Student: The target is a bacterial thioredoxin-like fold domain-containing protein.

Target sequence: MIIKVVGTGCARCAEAENIVTTAVRETGGTATVEKVTDLKEMMLLGIMSTPAVVIDGRVMCAGRVPSGREAREWVAGGAAP

Starting antibody Fv: VH: QVQLQESGPGLVKPSETLSLTCTVSGFSIEYFFWHWVRQAPGKGLEWLGVIIDADNTDYNTPFTSRLTISVDTSKNQFSLKLSSVTAADTAVYYCARAGDMAFEHWGQGTLVTVSS VL: EIVLTQSPDFQSVTPKEKVTITCRASQSVGTRLHWYQQKPDQSPKLLIKHASTLHSGIPSRFSGSGSGTDFTLTINSLEAEDAATYYCQQTKGLPFTFGQGTKLEIK

Predicted complex (target, then binder):
Amino acid sequence: MIIKVVGTGCARCAEAENIVTTAVRETGGTATVEKVTDLKEMMLLGIMSTPAVVIDGRVMCAGRVPSGREAREWVAGGAAP
Amino acid sequence: QVQLQESGPGLVKPSETLSLTCTVSGFSIEYFFWHWVRQAPGKGLEWLGVIIDADNTDYNTPFTSRLTISVDTSKNQFSLKLSSVTAADTAVYYCARAGDMAFEHWGQGTLVTVSS
Amino acid sequence: EIVLTQSPDFQSVTPKEKVTITCRASQSVGTRLHWYQQKPDQSPKLLIKHASTLHSGIPSRFSGSGSGTDFTLTINSLEAEDAATYYCQQTKGLPFTFGQGTKLEIK
């Protein structure tokens, strides 16, 4: 599982990254968390607002910070966005 | 309802800087991508560039040395500056917001004429 | 840069005819191809997003098809109000690009 946290380094983007990394730790998962800050990569992923979370190529949320609950659900069960 | 409106001088002298502002209402400008597009009279649409925040922009290749796009979140506005203009820069300039990748919201456009 | 080539550049058509406009991309854009209508002195108006999805409020006589490199906009039973210039646009990657446009006139 590859989780991409997409953002430009703002406070909300840092919060999203912390929530995702915490969710990976709490579920005991082996997911890789990557940070995406390059605009060309963001467009290739189809991201039109930040922060965004992309799991294995699927956009789980964009333009908002995910809740801790939904991040854990995504990591644990691969729940739909 | 999201609305975009371009404003700025309609006449610019050659070699000077073209400066336009897009005012966004009904939607917070923060954390979204904002675009500039232009159209020379009788010609097609040309994408100029995009901005998400103060330091995160990408410009179409011909404009990388002359174009600056900026954002002012306190005024809910984003702006375009194009330096060293010539008559080839005469165009209608549009600001736009993408929804679901497609440009669903466009400003009304403003004609900028470059003339001595 | 992904170049979009439309065909035809111009077409004079009679009301109630079926009209097709093509857009060919220089490399695959998947389904990230959108169609716009522009009337004189107006902003572009989104018609079709993601190759085939009709935008809200657009009449059902408009449709789109294709994926990869070859795309078609169809106007079934043309109406006088459809006289306009039509553009395709790709959003697969930066820079975003538009086709050169197809002008439709009613005759």

Tutor: All structures and outcomes here come from computational predictions, not laboratory measurements.

Student: Numbering each chain sequentially, what comes of F to Y at heavy-chain position 32 and K to L at light-chain position 92?

Tutor: Predicted affinity increases, making this the working design. Heavy-chain Y32 rests against target S49, as phenylalanine does. Light-chain L92 packs against target L44, which lysine only grazes. That hydrophobic pairing may help, but neither mutation is tested alone.

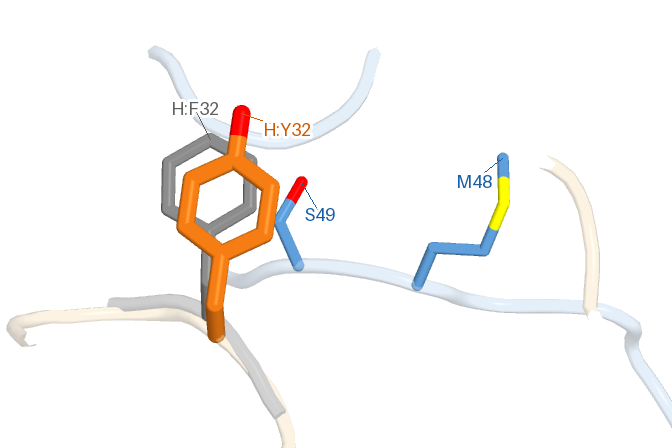
Heavy-chain F to Y at position 32, with the old side chain gray, the new one orange, and target M48 and S49 blue. Only one of the repeated predictions is pictured each time, with dashes for its possible hydrogen bonds; a bond that most other predictions lack is treated as absent in the text.

Student: What about heavy-chain F to D at position 33, with light-chain L to M at 92 and L to F at 94?

Tutor: Predicted binding is greatly reduced, and no reliable complex emerges. In the working design, heavy-chain F33 lies against target L39, M42, M43 and M48. Aspartate probably suits that greasy patch poorly, though the light-chain mutations may contribute.

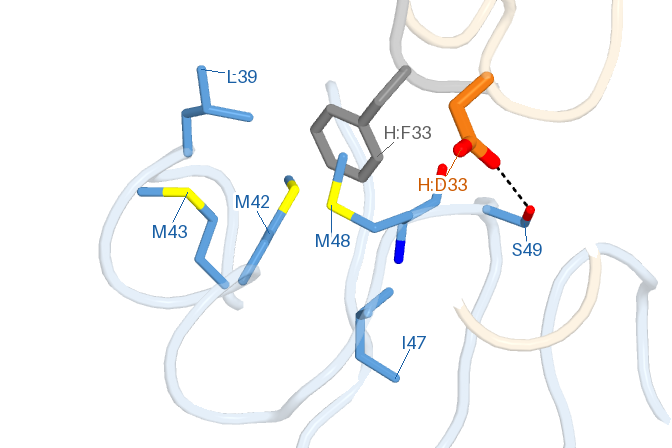
Heavy-chain F to D at position 33, with target L39, M42, M43 and M48.

Student: And heavy-chain Y to S at position 32 with I to Y at 52?

Tutor: The calculation disfavors it. Serine hydrogen-bonds to the target's M48 backbone, and tyrosine to its T8 backbone and T50. However, light-chain packing against target M43 and L44 disappears, perhaps outweighing those bonds.

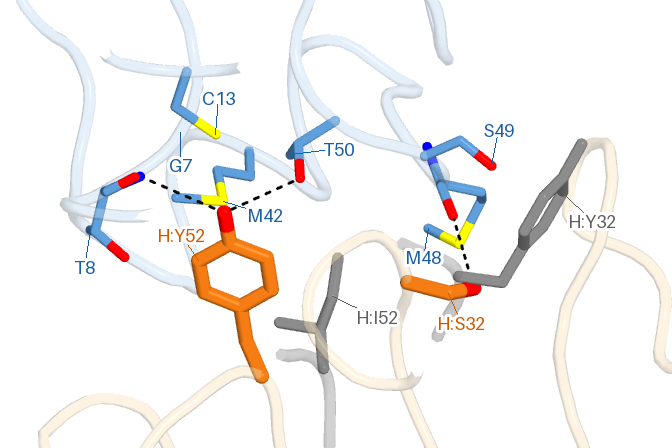
Heavy-chain Y to S at position 32 and I to Y at 52, with target T8, M48 and T50.

Student: Suppose the heavy chain takes D to W at positions 53 and 58, and M to W at 101?

Tutor: By the model, it is far less likely to bind, and its placement is uncertain. The original residues respectively touch target T8, form a salt bridge with K40, and cover G46 and M48. Tryptophans may be too bulky here.

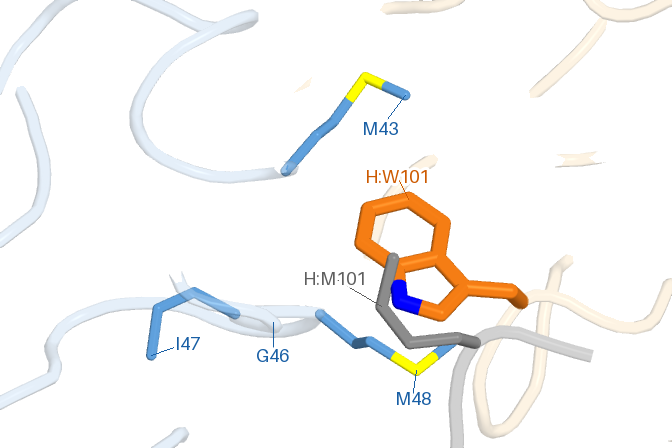
Heavy-chain M to W at position 101, with target G46 and M48.

Student: How about heavy-chain Y to L at position 31 and F to L at 33, plus light-chain L to M at 94?

Tutor: That is predicted to be strongly deleterious. Heavy-chain L31 preserves the contacts with target R12 and T50. Heavy-chain L33 holds target M48 but loses L39, M42 and M43, while light-chain M94 loses target K40. Thinner coverage of that helix is a plausible cause.

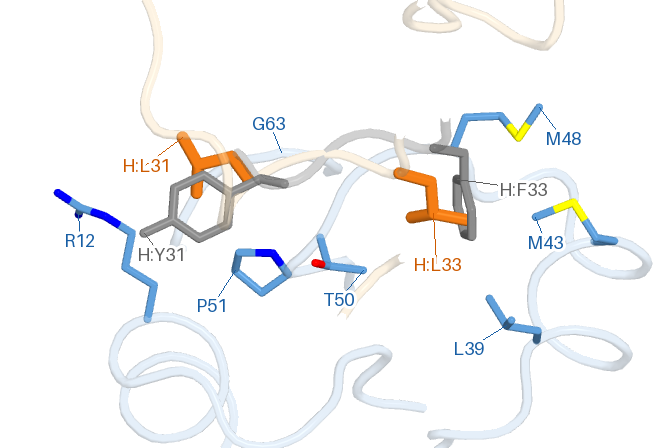
Heavy-chain Y to L at position 31 and F to L at 33, with target R12, L39, M43 and M48.

Student: What follows from heavy-chain Y to E at position 32, T to K at 57 and D to Y at 58?

Tutor: Predicted affinity decreases. Glutamate only brushes target S49, lysine remains peripheral, and the new tyrosine replaces the salt bridge to target K40 with packing. Either altered contact could matter.

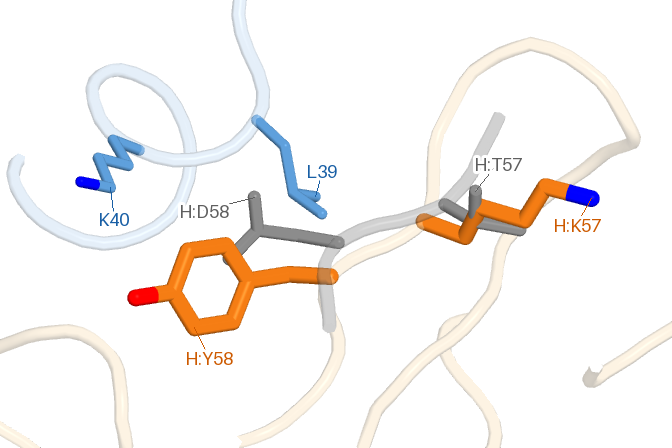
Heavy-chain T to K at position 57 and D to Y at 58, with target L39 and K40.

Student: And heavy-chain M to Y at position 101, with light-chain R to L at 32 and L to V at 92?

Tutor: This variant is heavily disfavored by the calculation, with no dependable arrangement. Light-chain R32 hydrogen-bonds to the backbone of target M43 and L44, which leucine's side chain cannot do. That may be part of the cost.

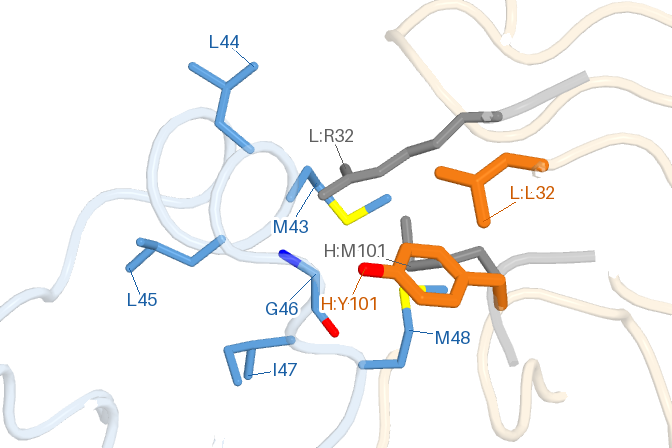
Heavy-chain M to Y at position 101 and light-chain R to L at 32, with target M43, L44 and M48.

Student: What about heavy-chain I to L at position 52, N to L at 56 and T to I at 57?

Tutor: Predicted binding is improved, and these CDR-H2 mutations join the working design. Position 52 keeps target T50, and 57 stays marginal. At 56, asparagine meets only target T8, whereas leucine also reaches L39 and M42, plausibly extending the hydrophobic interface. Meanwhile, heavy-chain F33 gives up target M42 and gains a backbone hydrogen bond with M48.

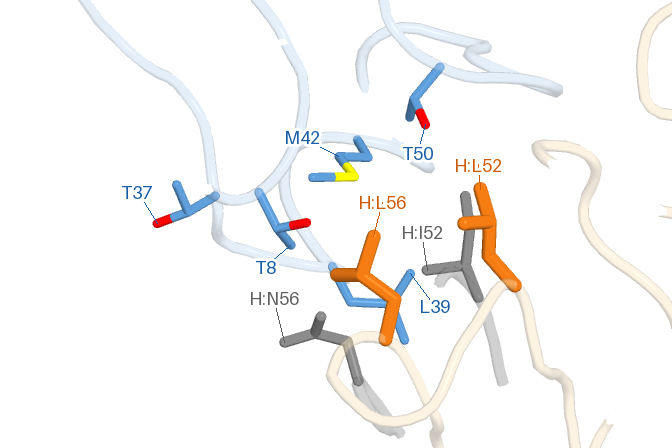
Heavy-chain I to L at position 52 and N to L at 56, with target T8, L39, M42 and T50.

Student: Then heavy-chain L to W at position 56 and D to L at 58?

Tutor: Predicted affinity decreases sharply. Tryptophan keeps leucine's partners and adds target T37, while heavy-chain L58 settles against target L39. Yet light-chain L92 and L94 lose target L44 and L39, respectively. Added bulk may shift the target away from the light chain.

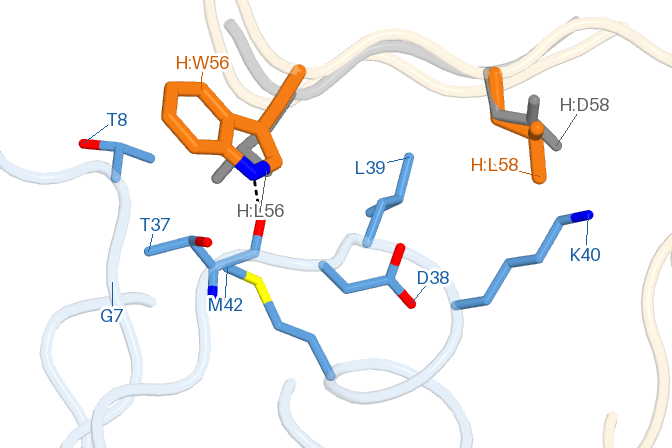
Heavy-chain L to W at position 56 and D to L at 58, with target T37, L39 and K40.

Student: How do heavy-chain L to Q at position 52 and D to K at 53 fare with light-chain F to Y at 96?

Tutor: Together they are predicted to be deleterious. Glutamine hydrogen-bonds to target T50 and lysine to the T8 backbone, but tyrosine scarcely reaches target M43. Heavy-chain F33 also loses target I47 and its backbone bond with M48. The new polar contacts seem insufficient compensation.

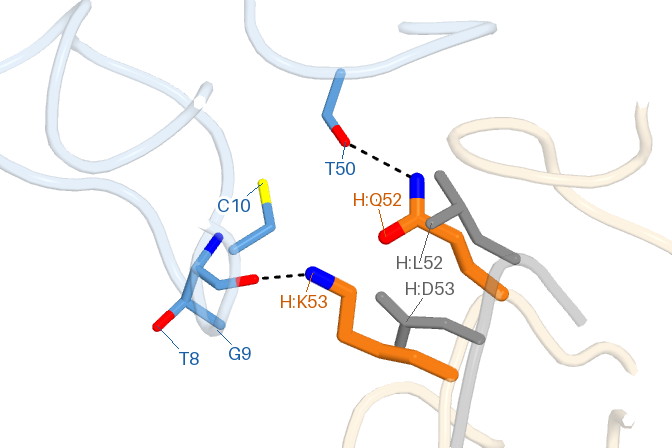
Heavy-chain L to Q at position 52 and D to K at 53, with target T8 and T50.

Student: And heavy-chain A to S at position 54, D to N at 58 and G to D at 99?

Tutor: The calculation favors this variant, which becomes the working design. The contacts do not explain why. Position 54 has no stable partner either way, 58 by now only skims target L39 and K40 with either residue, and 99 loses a faint touch on target M48.

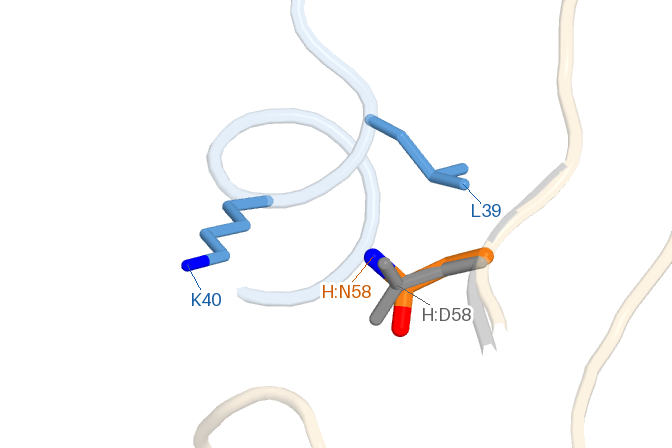
Heavy-chain D to N at position 58, with target L39 and K40.

Student: What of heavy-chain Y to T at position 31, F to D at 33 and D to L at 100?

Tutor: Predicted binding is severely reduced, leaving no trustworthy structure. The rings that meet target R12 and the hydrophobic patch are both removed. That probably matters more than position 100, which hardly contacts the target.

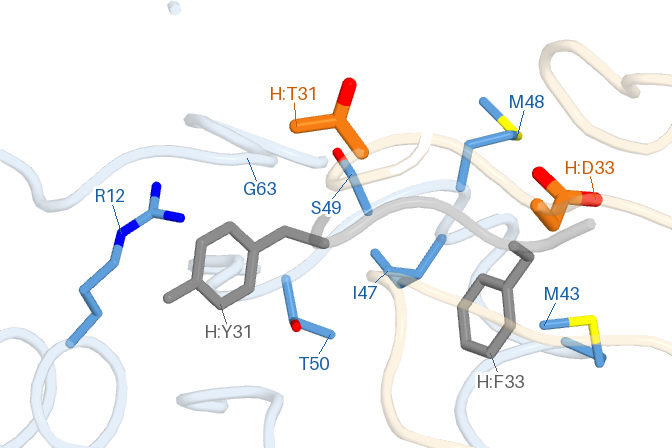
Heavy-chain Y to T at position 31 and F to D at 33, overlaid on the earlier pose with target R12, M43 and M48.

Student: What happens with heavy-chain F to Y at position 33 and light-chain F to E at 96?

Tutor: Binding becomes much less likely by the model, which cannot place the antibody confidently. Both phenylalanines contact target M43, so a hydroxyl or a charge may be unwelcome beside that nonpolar side chain.

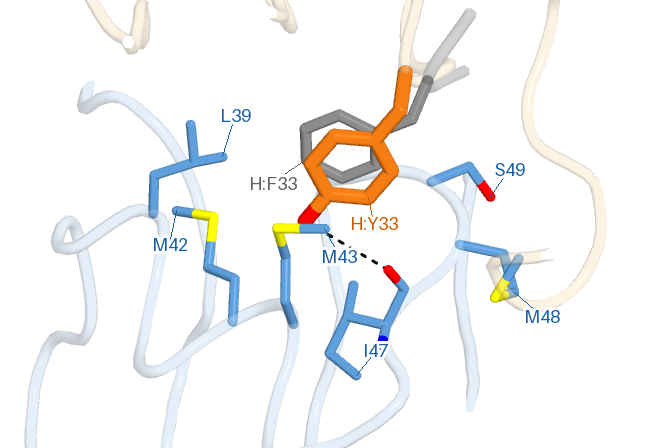
Heavy-chain F to Y at position 33, with target L39, M43, I47 and M48.

Student: And heavy-chain F to L at position 33, with light-chain R to Y at 32 and F to N at 96?

Tutor: The calculation strongly disfavors it and yields no convincing complex. All three original residues engage target M43, through packing or its backbone, so support there may collapse.

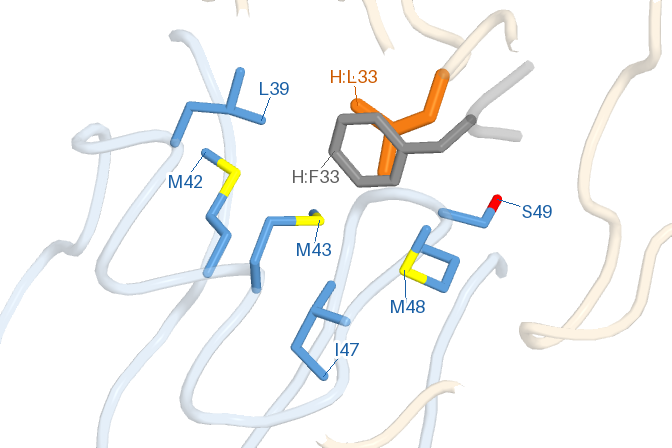
Heavy-chain F to L at position 33, with target L39, M43, I47 and M48.

Student: How about heavy-chain Y to E at position 32 and D to I at 100, with light-chain R to D at 32?

Tutor: There is a large decrease in predicted affinity, and the new contacts are uncertain. Aspartate cannot donate arginine's hydrogen bonds to the target's M43 and L44 backbone. Losing the ring against target S49 may also hurt.

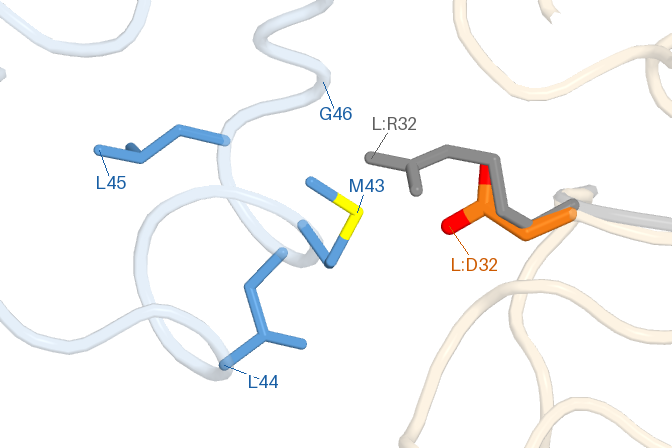
Light-chain R to D at position 32, overlaid on the earlier pose with target M43 and L44.

Student: Which design comes out best overall?

Tutor: The working design, whose predicted binding is greatly improved over the start. It carries heavy-chain Y32, L52, S54, L56, I57, N58 and D99, plus light-chain L92.

Final sequence: VH: QVQLQESGPGLVKPSETLSLTCTVSGFSIEYYFWHWVRQAPGKGLEWLGVILDSDLINYNTPFTSRLTISVDTSKNQFSLKLSSVTAADTAVYYCARADDMAFEHWGQGTLVTVSS VL: EIVLTQSPDFQSVTPKEKVTITCRASQSVGTRLHWYQQKPDQSPKLLIKHASTLHSGIPSRFSGSGSGTDFTLTINSLEAEDAATYYCQQTLGLPFTFGQGTKLEIK

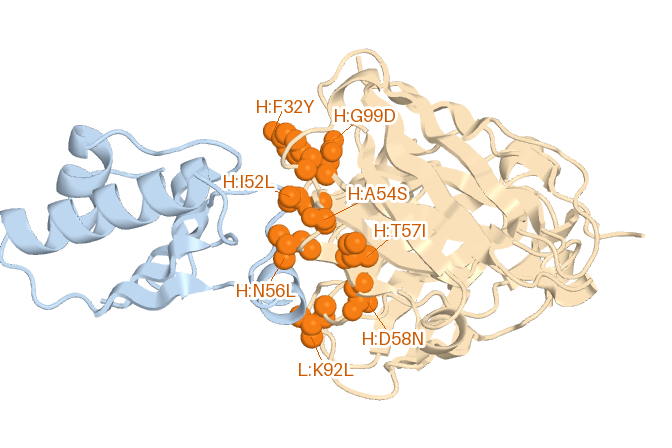
The final complex, with the target pale blue, the binder pale orange and the mutated side chains as orange spheres.

Student: So what does this target want from a binder?

Tutor: The predictions favor nonpolar coverage of target L39, M42, M43, L44, I47 and M48. That comes from phenylalanines at heavy-chain 33 and light-chain 96, leucines at heavy-chain 56 and light-chain 92 and 94, and methionine at heavy-chain 101. Around this core, they favor heavy-chain rings at 31 and 32 against target R12 and S49, and an aliphatic residue at heavy-chain 52 against target T50. Light-chain R32 and the backbones of heavy-chain 31 and 33 supply hydrogen bonds to the target's backbone.

Because the mutations come in groups, these individual preferences remain inferences. The predictions argue against replacing heavy-chain F33 or light-chain R32 and F96, putting large rings at heavy-chain 56 or 101, abandoning a small polar residue at heavy-chain 58, and trading hydrophobic packing for extra hydrogen bonds.